Mutating a minibinder against a putative pterin-4-alpha-carbinolamine dehydratase

The target is a putative pterin-4-alpha-carbinolamine dehydratase.

Target sequence: MAELLDDDEIESQLPDEWGRDGDEITKTYEFDDYLKGIEFVTKVGEVAEEEFHHPEIIVGYKTVEVRLTSHEEGGITEKDIRLADLFDDER

Starting binder sequence: DLIEAVREFIEGVVMSFLNDEPGRAKFFPNGMLLIVLRDKDGVANVDVVALRKEVSRKELEEIGEAARKALEENLKKHGLDLTVNVSTHPKSQ

Predicted complex (target, then binder):
Amino acid sequence: MAELLDDDEIESQLPDEWGRDGDEITKTYEFDDYLKGIEFVTKVGEVAEEEFHHPEIIVGYKTVEVRLTSHEEGGITEKDIRLADLFDDER
Amino acid sequence: DLIEAVREFIEGVVMSFLNDEPGRAKFFPNGMLLIVLRDKDGVANVDVVALRKEVSRKELEEIGEAARKALEENLKKHGLDLTVNVSTHPKSQ
């Protein structure tokens, strides 16, 4: 069972360009066109399903915002950080 | 109930459209991902994506039709004049 990360742990472990918004971590990815964004969401979806850890995804016209938290733990855990790294690898 | 979960998600997406937010994606327990996005040409696009090989084409089509009906109903209910397009995507290799 994953444990909540404290503020110092989160700050030190956040991947590049990820930010924190309360009990969530988030990143907005930008794309050259609409279909590239959809392709990215599909790849992220496959990763999230394999890891059985699902983000909130907000889809804009040329952007994809991904938000991660561990709902059962009530905050940010190493699972969120791991998934953030995996999503960056799909870019 | 998967169909009811899809309907609830679609209702939320239409409310997002009313607040000038263009789209959302949601994971479903059976291993599907629904992506709903309003484009600039007056089309509301729904992509139903199988994330697991066990999700059959029949199931994708059933969910796609449920999403279409819910989306068309809610768009009409709220006076949004958008064309609905639905695509299904089975799990690739």

Every structure and every shift in binding described here is a computational prediction, unconfirmed by measurement.

Q: Is the effect of the binder mutations Ala25Tyr + Phe27His + Leu37Ile on predicted affinity enhancing, neutral or detrimental?

A: Strongly detrimental. In the starting binder, Ala25 on the first strand forms a backbone hydrogen bond with target Ile57, Phe27 lies against target Gly45, Ala48, His54, Pro55 and Ile57, and Leu37 on the second strand meets target Tyr34, Val59 and Gly60. The variant cannot be placed reliably on the target, and no one mutation can be blamed. The starting design remains the parent sequence, on which the next step builds.

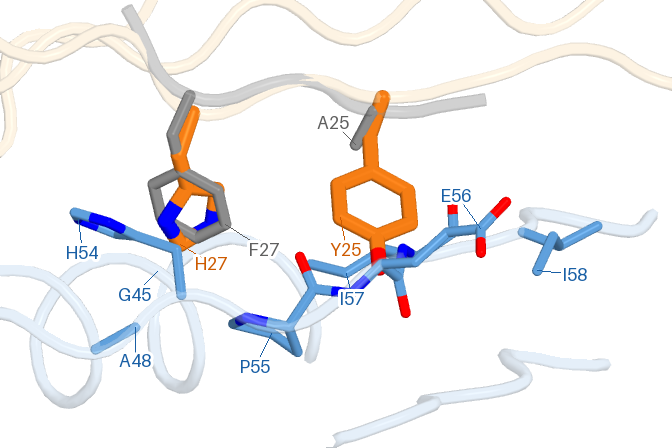
Phe27His and Ala25Tyr overlaid on the parent's pose near target Gly45, His54 and Ile57, with old side chains gray, new ones orange and target residues blue. These views use one predicted model apiece and draw its polar contacts as dashes; a bond that most other predictions lack is treated as absent in the text.

Q: Is binding diminished in the Ala25Met + Lys40Ser variant?

A: Yes, predicted binding is greatly diminished. Binder Ala25 nestles against target Ile57, and the binder's loop residue Lys40 rests on target Tyr61. With both replaced, no dependable complex emerges. Methionine may crowd the paired strands, though this step cannot separate that from the loss of lysine.

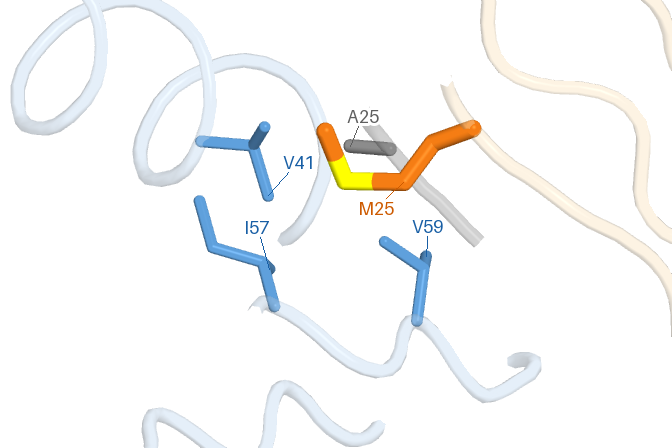
Ala25Met beside target Val41, Ile57 and Val59.

Q: For binding to the target, is Arg52Ser an upgrade or a downgrade?

A: A predicted downgrade. From a binder loop, Arg52 leans on Glu49 of the target's helix and forms a salt bridge with it. Serine, short and uncharged, keeps no lasting contact, so the lost charge pair is the likely cost.

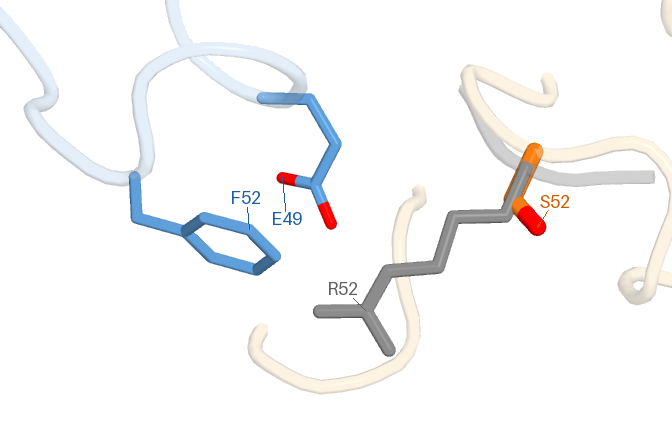
Arg52Ser with target Glu49 and Phe52.

Q: How would binding shift if the binder took on Ala25Asp?

A: It is predicted to weaken sharply. Alanine's backbone bond and packing with target Ile57 give way to a model with no trustworthy bound position. Here the mutation stands alone, so position 25 itself is sensitive. A larger, charged group probably fits poorly where two strands meet and water is scarce.

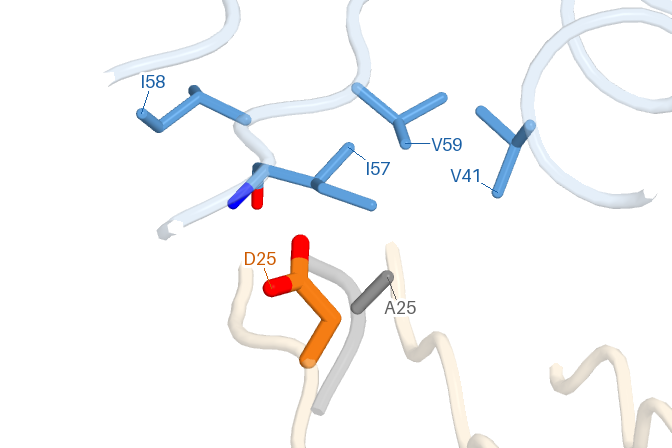
Ala25Asp near target Val41, Ile57, Ile58 and Val59.

Q: How should we classify Arg24Val + Phe27Leu + Leu37Ile: enhancing, neutral or detrimental?

A: Highly detrimental to modelled affinity. On the binder's first strand, Arg24 forms a salt bridge with target Glu56, whereas valine only grazes target Ile57 and Val59. Leu27 retains just Gly45 from the broad target patch under phenylalanine. Ile37 keeps target Tyr34 and Val59 and trades Gly60 for Ile38. The lost charge pair and thinner packing may both matter, but their shares are unknown.

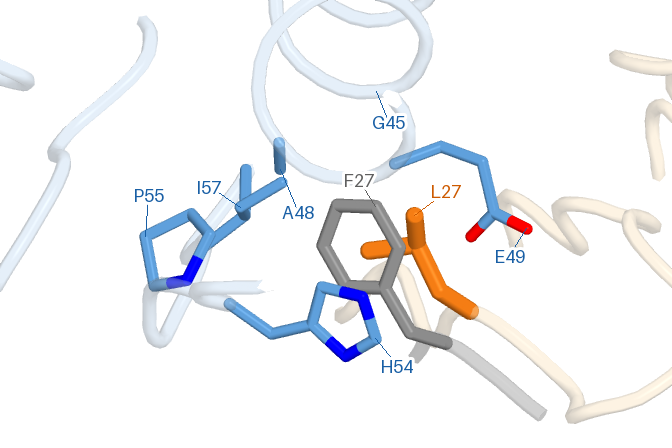
Phe27Leu facing target Gly45, Ala48, His54, Pro55 and Ile57.

Q: Does Phe27Ile + Arg38Lys diminish binding?

A: No, predicted binding is enhanced, and both mutations enter the parent sequence. Binder Ile27 touches target Gly45 and His54, giving up phenylalanine's contacts with Ala48, Pro55 and Ile57. At position 38, on the binder's second strand, neither arginine nor lysine steadily engages the target. The contacts do not explain the gain. Isoleucine's branched side chain generally suits strands, but either mutation could be responsible.

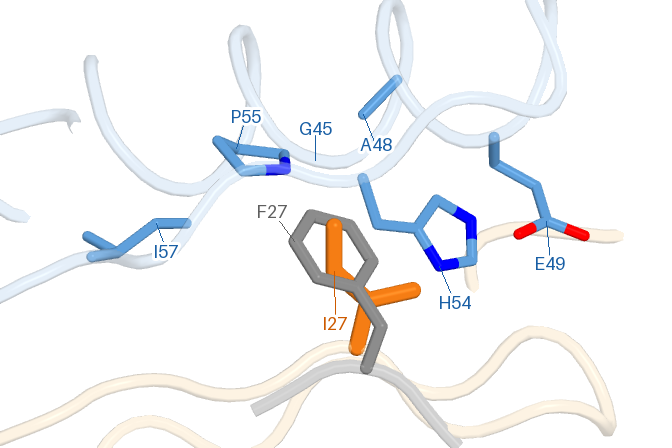
Phe27Ile amid target Gly45, Ala48, His54, Pro55 and Ile57.

Q: Is the Leu51Phe variant an upgrade or a downgrade?

A: A steep downgrade in computed binding. Leu51, in a binder loop, lies along the target helix at Gly45, Glu46 and Glu49. With phenylalanine there, the binder finds no convincing position. Glycine leaves a shallow hollow on a helix, which may accommodate leucine more readily than a rigid ring.

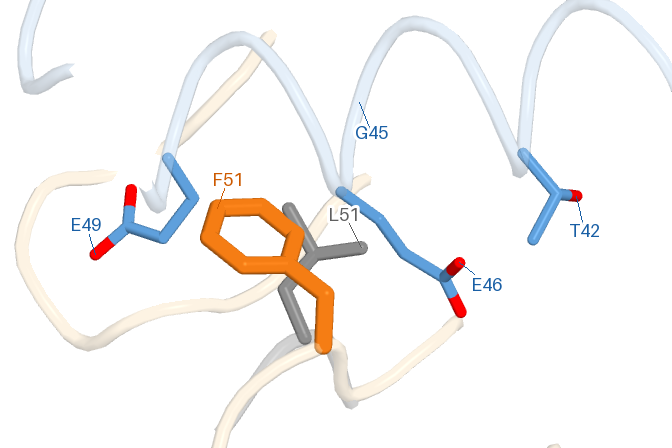
Leu51Phe superimposed on the parent's pose, beside target Thr42, Gly45, Glu46 and Glu49.

Q: Which way would binding move with Leu51Ala?

A: It is expected to become much weaker. Binder Ala51 still reaches target Glu46 but loses Gly45 and Glu49, and a new contact between binder Ile27 and target Pro55 does not compensate. Since both a larger and a smaller side chain fare badly, this site seems to select for leucine's size and shape.

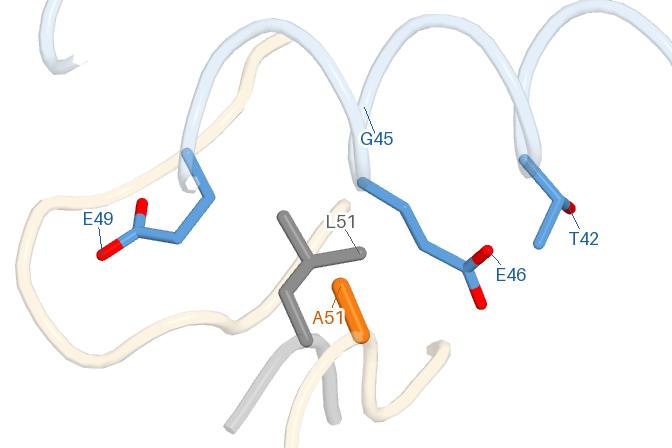
Leu51Ala opposite target Thr42, Gly45, Glu46 and Glu49.

Q: Is Leu33Thr + Leu37Tyr + Lys38Val enhancing, neutral or detrimental?

A: Very detrimental to predicted affinity. All three lie on the binder's second strand. Leu33 sits against target Val41, which threonine merely brushes. Tyr37 keeps leucine's contact with target Tyr34 and adds a hydrogen bond to it, but loses Val59, while position 38 stays unengaged. Elsewhere, binder Asp47 bonds to target Tyr34, binder Val49 and Leu51 pick up target Thr42, and Leu51 leaves target Glu49. The new contacts apparently do not repay the lost nonpolar packing, though no mutation is isolated.

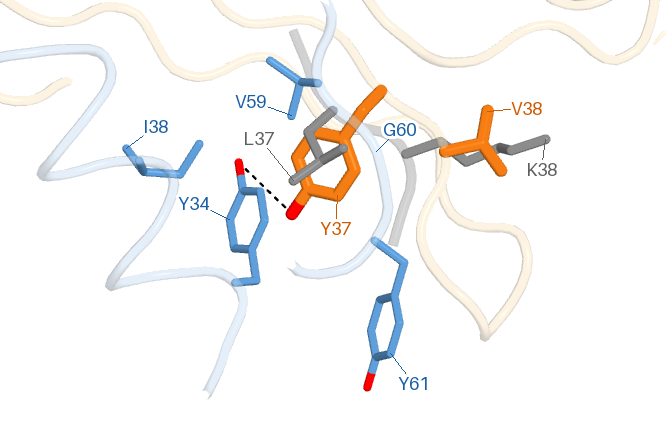
Leu37Tyr and Lys38Val near target Tyr34, Ile38, Val59 and Tyr61.

Q: Is binding diminished by Ile35Phe + Arg52His?

A: Yes, and heavily, in the prediction. On the binder's second strand, Phe35 keeps isoleucine's contacts with target Ile38 and Val41 and adds Val59. Binder His52, however, loses arginine's salt bridge to target Glu49, and binder Leu51 also slips off that glutamate. This echoes Arg52Ser, although crowding by the new phenylalanine may contribute too.

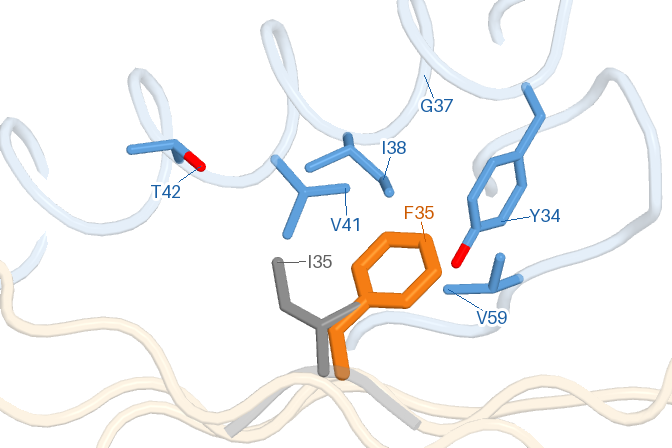
Ile35Phe among target Tyr34, Ile38, Val41 and Val59.

Q: Upgrade or downgrade: where does Ala25Ile fall?

A: It is a large predicted downgrade. Binder Ala25 pairs closely with target Ile57, while the isoleucine variant has no credible docking arrangement. Isoleucine is nonpolar and suits strands, yet it fares as badly as aspartate. Their shared feature is extra bulk, which suggests a shortage of room.

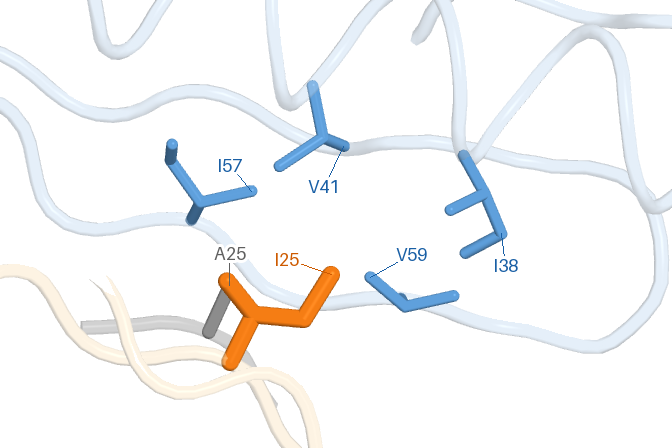
Ala25Ile next to target Ile38, Val41, Ile57 and Val59.

Q: How would binding respond if the binder took on Ile27Phe + Ile35Arg?

A: It would fall steeply, the modelling suggests. In the parent sequence, Ile27 meets target Gly45 and His54, and Ile35 covers target Ile38 and Val41. The variant's placement is uncertain. Phe27 was compatible with the starting interface, so suspicion falls mainly on Arg35, which would bring a charge onto a nonpolar patch.

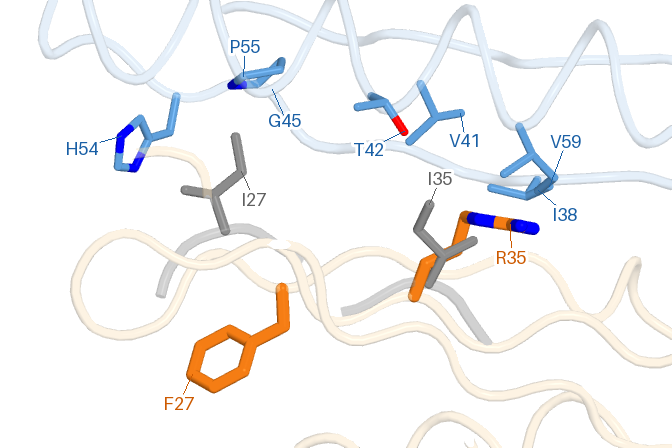
Ile27Phe and Ile35Arg laid over the parent's pose, with target Ile38, Val41, Gly45 and His54.

Q: Would you call Leu33Lys + Lys91Tyr enhancing, neutral or detrimental?

A: Severely detrimental to computed affinity. Binder Leu33 contacts target Val41, and the binder's loop residue Lys91 forms a salt bridge with target Glu46. No reliable complex is found for the variant. The mutations put a charge at a greasy contact and remove one from an ion pair, and either could do harm.

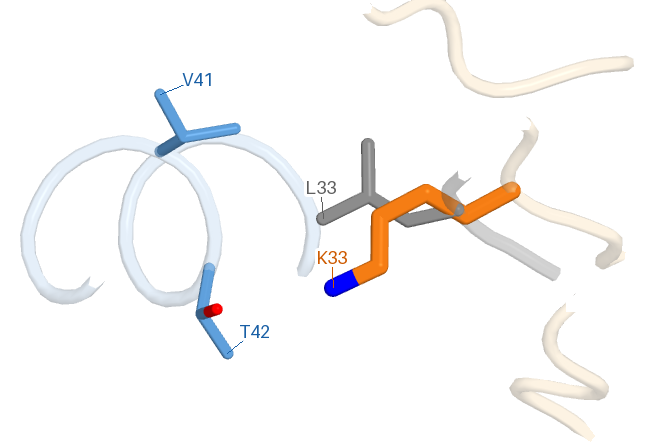
Leu33Lys beside target Val41 and Thr42.

Q: Does the Leu37Met + Leu51Glu + Lys91Leu variant show diminished binding?

A: Yes, its predicted binding is far lower. In the parent sequence, Leu37 meets target Tyr34 and Val59, Leu51 lies against the target helix, and Lys91 pairs with target Glu46. The variant's model is too uncertain to assign contacts. Repulsion of binder Glu51 by target Glu46 and Glu49 is plausible, but the other mutations cannot be cleared.

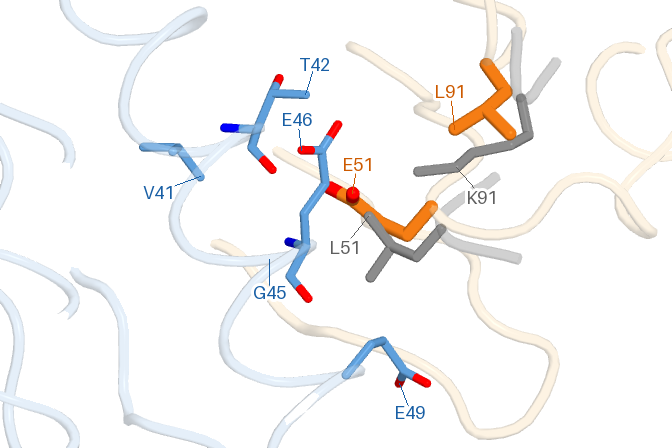
Leu51Glu and Lys91Leu near target Gly45, Glu46 and Glu49.

Q: For binding, is Leu37Phe an upgrade or a downgrade?

A: A large predicted upgrade, and it joins the parent sequence. Binder Phe37 keeps leucine's contacts with target Tyr34 and Val59 and extends to Ile38, while binder Asp39 and Lys40 now also settle against Tyr34. The ring probably fills this hydrophobic patch more completely. Isoleucine, methionine and even the similar tyrosine appear here only alongside other mutations, so their poor results do not show how each would do alone.

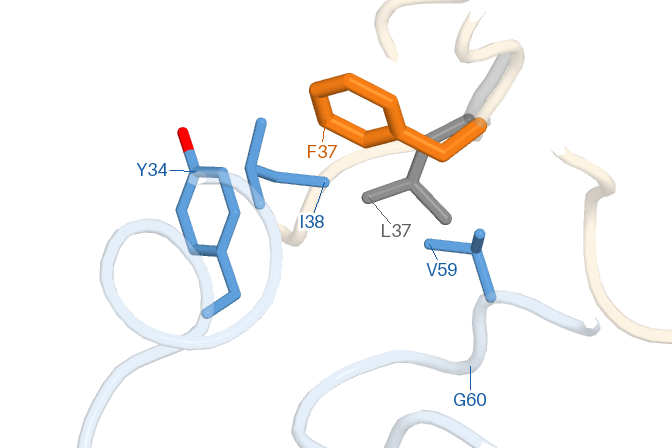
Leu37Phe with target Tyr34, Ile38, Val59 and Gly60.

Q: How would binding shift with Ile10Val + Gly12Lys + Lys40Pro?

A: It is predicted to strengthen, and all three mutations are carried forward. Positions 10 and 12, in the binder's first helix, have no persistent target contact before or after. Binder Pro40 rests on target Tyr34 and Tyr61, just as lysine does, so the contacts leave the gain unexplained. Proline may stiffen the loop, and replacing glycine may steady the helix, but neither idea is tested separately.

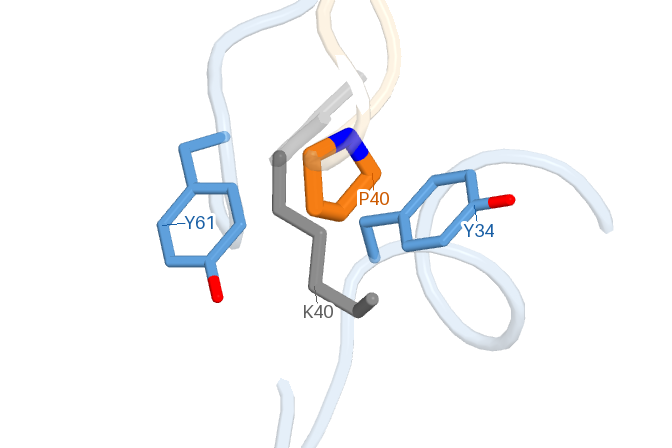
Lys40Pro beside target Tyr34 and Tyr61.

Q: Is the effect of Arg24Lys + Ala25Gln + Leu33Ile enhancing, neutral or detrimental?

A: Deeply detrimental to predicted affinity, so the parent sequence stands. Its Arg24 pairs with target Glu56, its Ala25 with target Ile57, and its Leu33 touches target Val41, whereas the variant has no well-defined bound position. Lysine preserves the charge and isoleucine the nonpolar character. Given the earlier steps at position 25, glutamine's bulk is the likeliest cause, though unproven.

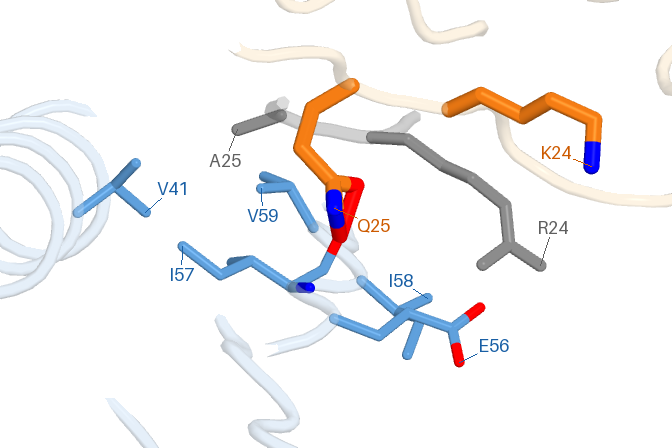
Ala25Gln and Arg24Lys near target Val41, Glu56, Ile57 and Val59.

The best design overall carries Ile10Val + Gly12Lys + Phe27Ile + Leu37Phe + Arg38Lys + Lys40Pro. Its interface is modelled with confidence, and its predicted binding is far better than that of the starting design.

Final binder sequence: DLIEAVREFVEKVVMSFLNDEPGRAKIFPNGMLLIVFKDPDGVANVDVVALRKEVSRKELEEIGEAARKALEENLKKHGLDLTVNVSTHPKSQ

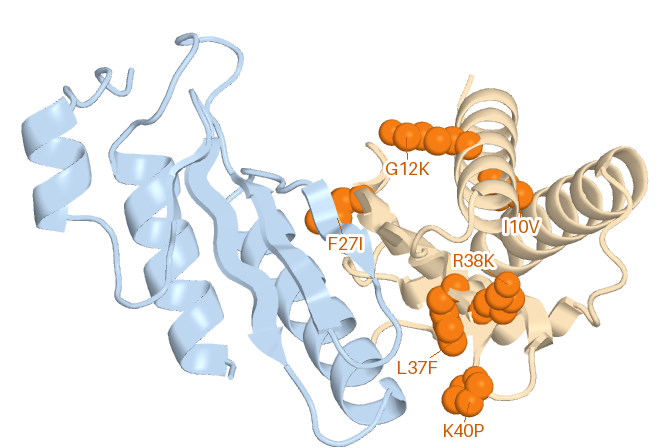
The whole final complex, with the target pale blue, the binder pale orange and side chains that differ from the start as orange spheres.

The predictions favor a binder that pairs a strand with the target's own, through backbone hydrogen bonds from binder Gly23 to target Val59 and from binder Ala25 to target Ile57. Position 25 is best kept as alanine, since every variant with something larger there fares much worse.

Beside that pairing, they favor fitted nonpolar side chains on the binder: Ile27 against target Gly45 and His54, Leu33 against Val41, Ile35 against Ile38 and Val41, and Leu51 along the helix at Gly45. Phenylalanine at binder position 37, against target Tyr34 and Ile38, gives the one gain traceable to a single mutation. Nearby, binder Asp39 rests on target Tyr34, and binder Pro40 on both Tyr34 and Tyr61.

The favored design also keeps binder Arg24 and Arg52 in salt bridges with target Glu56 and Glu49 respectively, with the more direct evidence for Arg52. On the binder, the predictions argue against adding bulk at 25, enlarging or shrinking Leu51, and removing the charge at 52. Less directly, because the evidence comes from combined mutations, they discourage polar or charged side chains at 33, 35 and 51.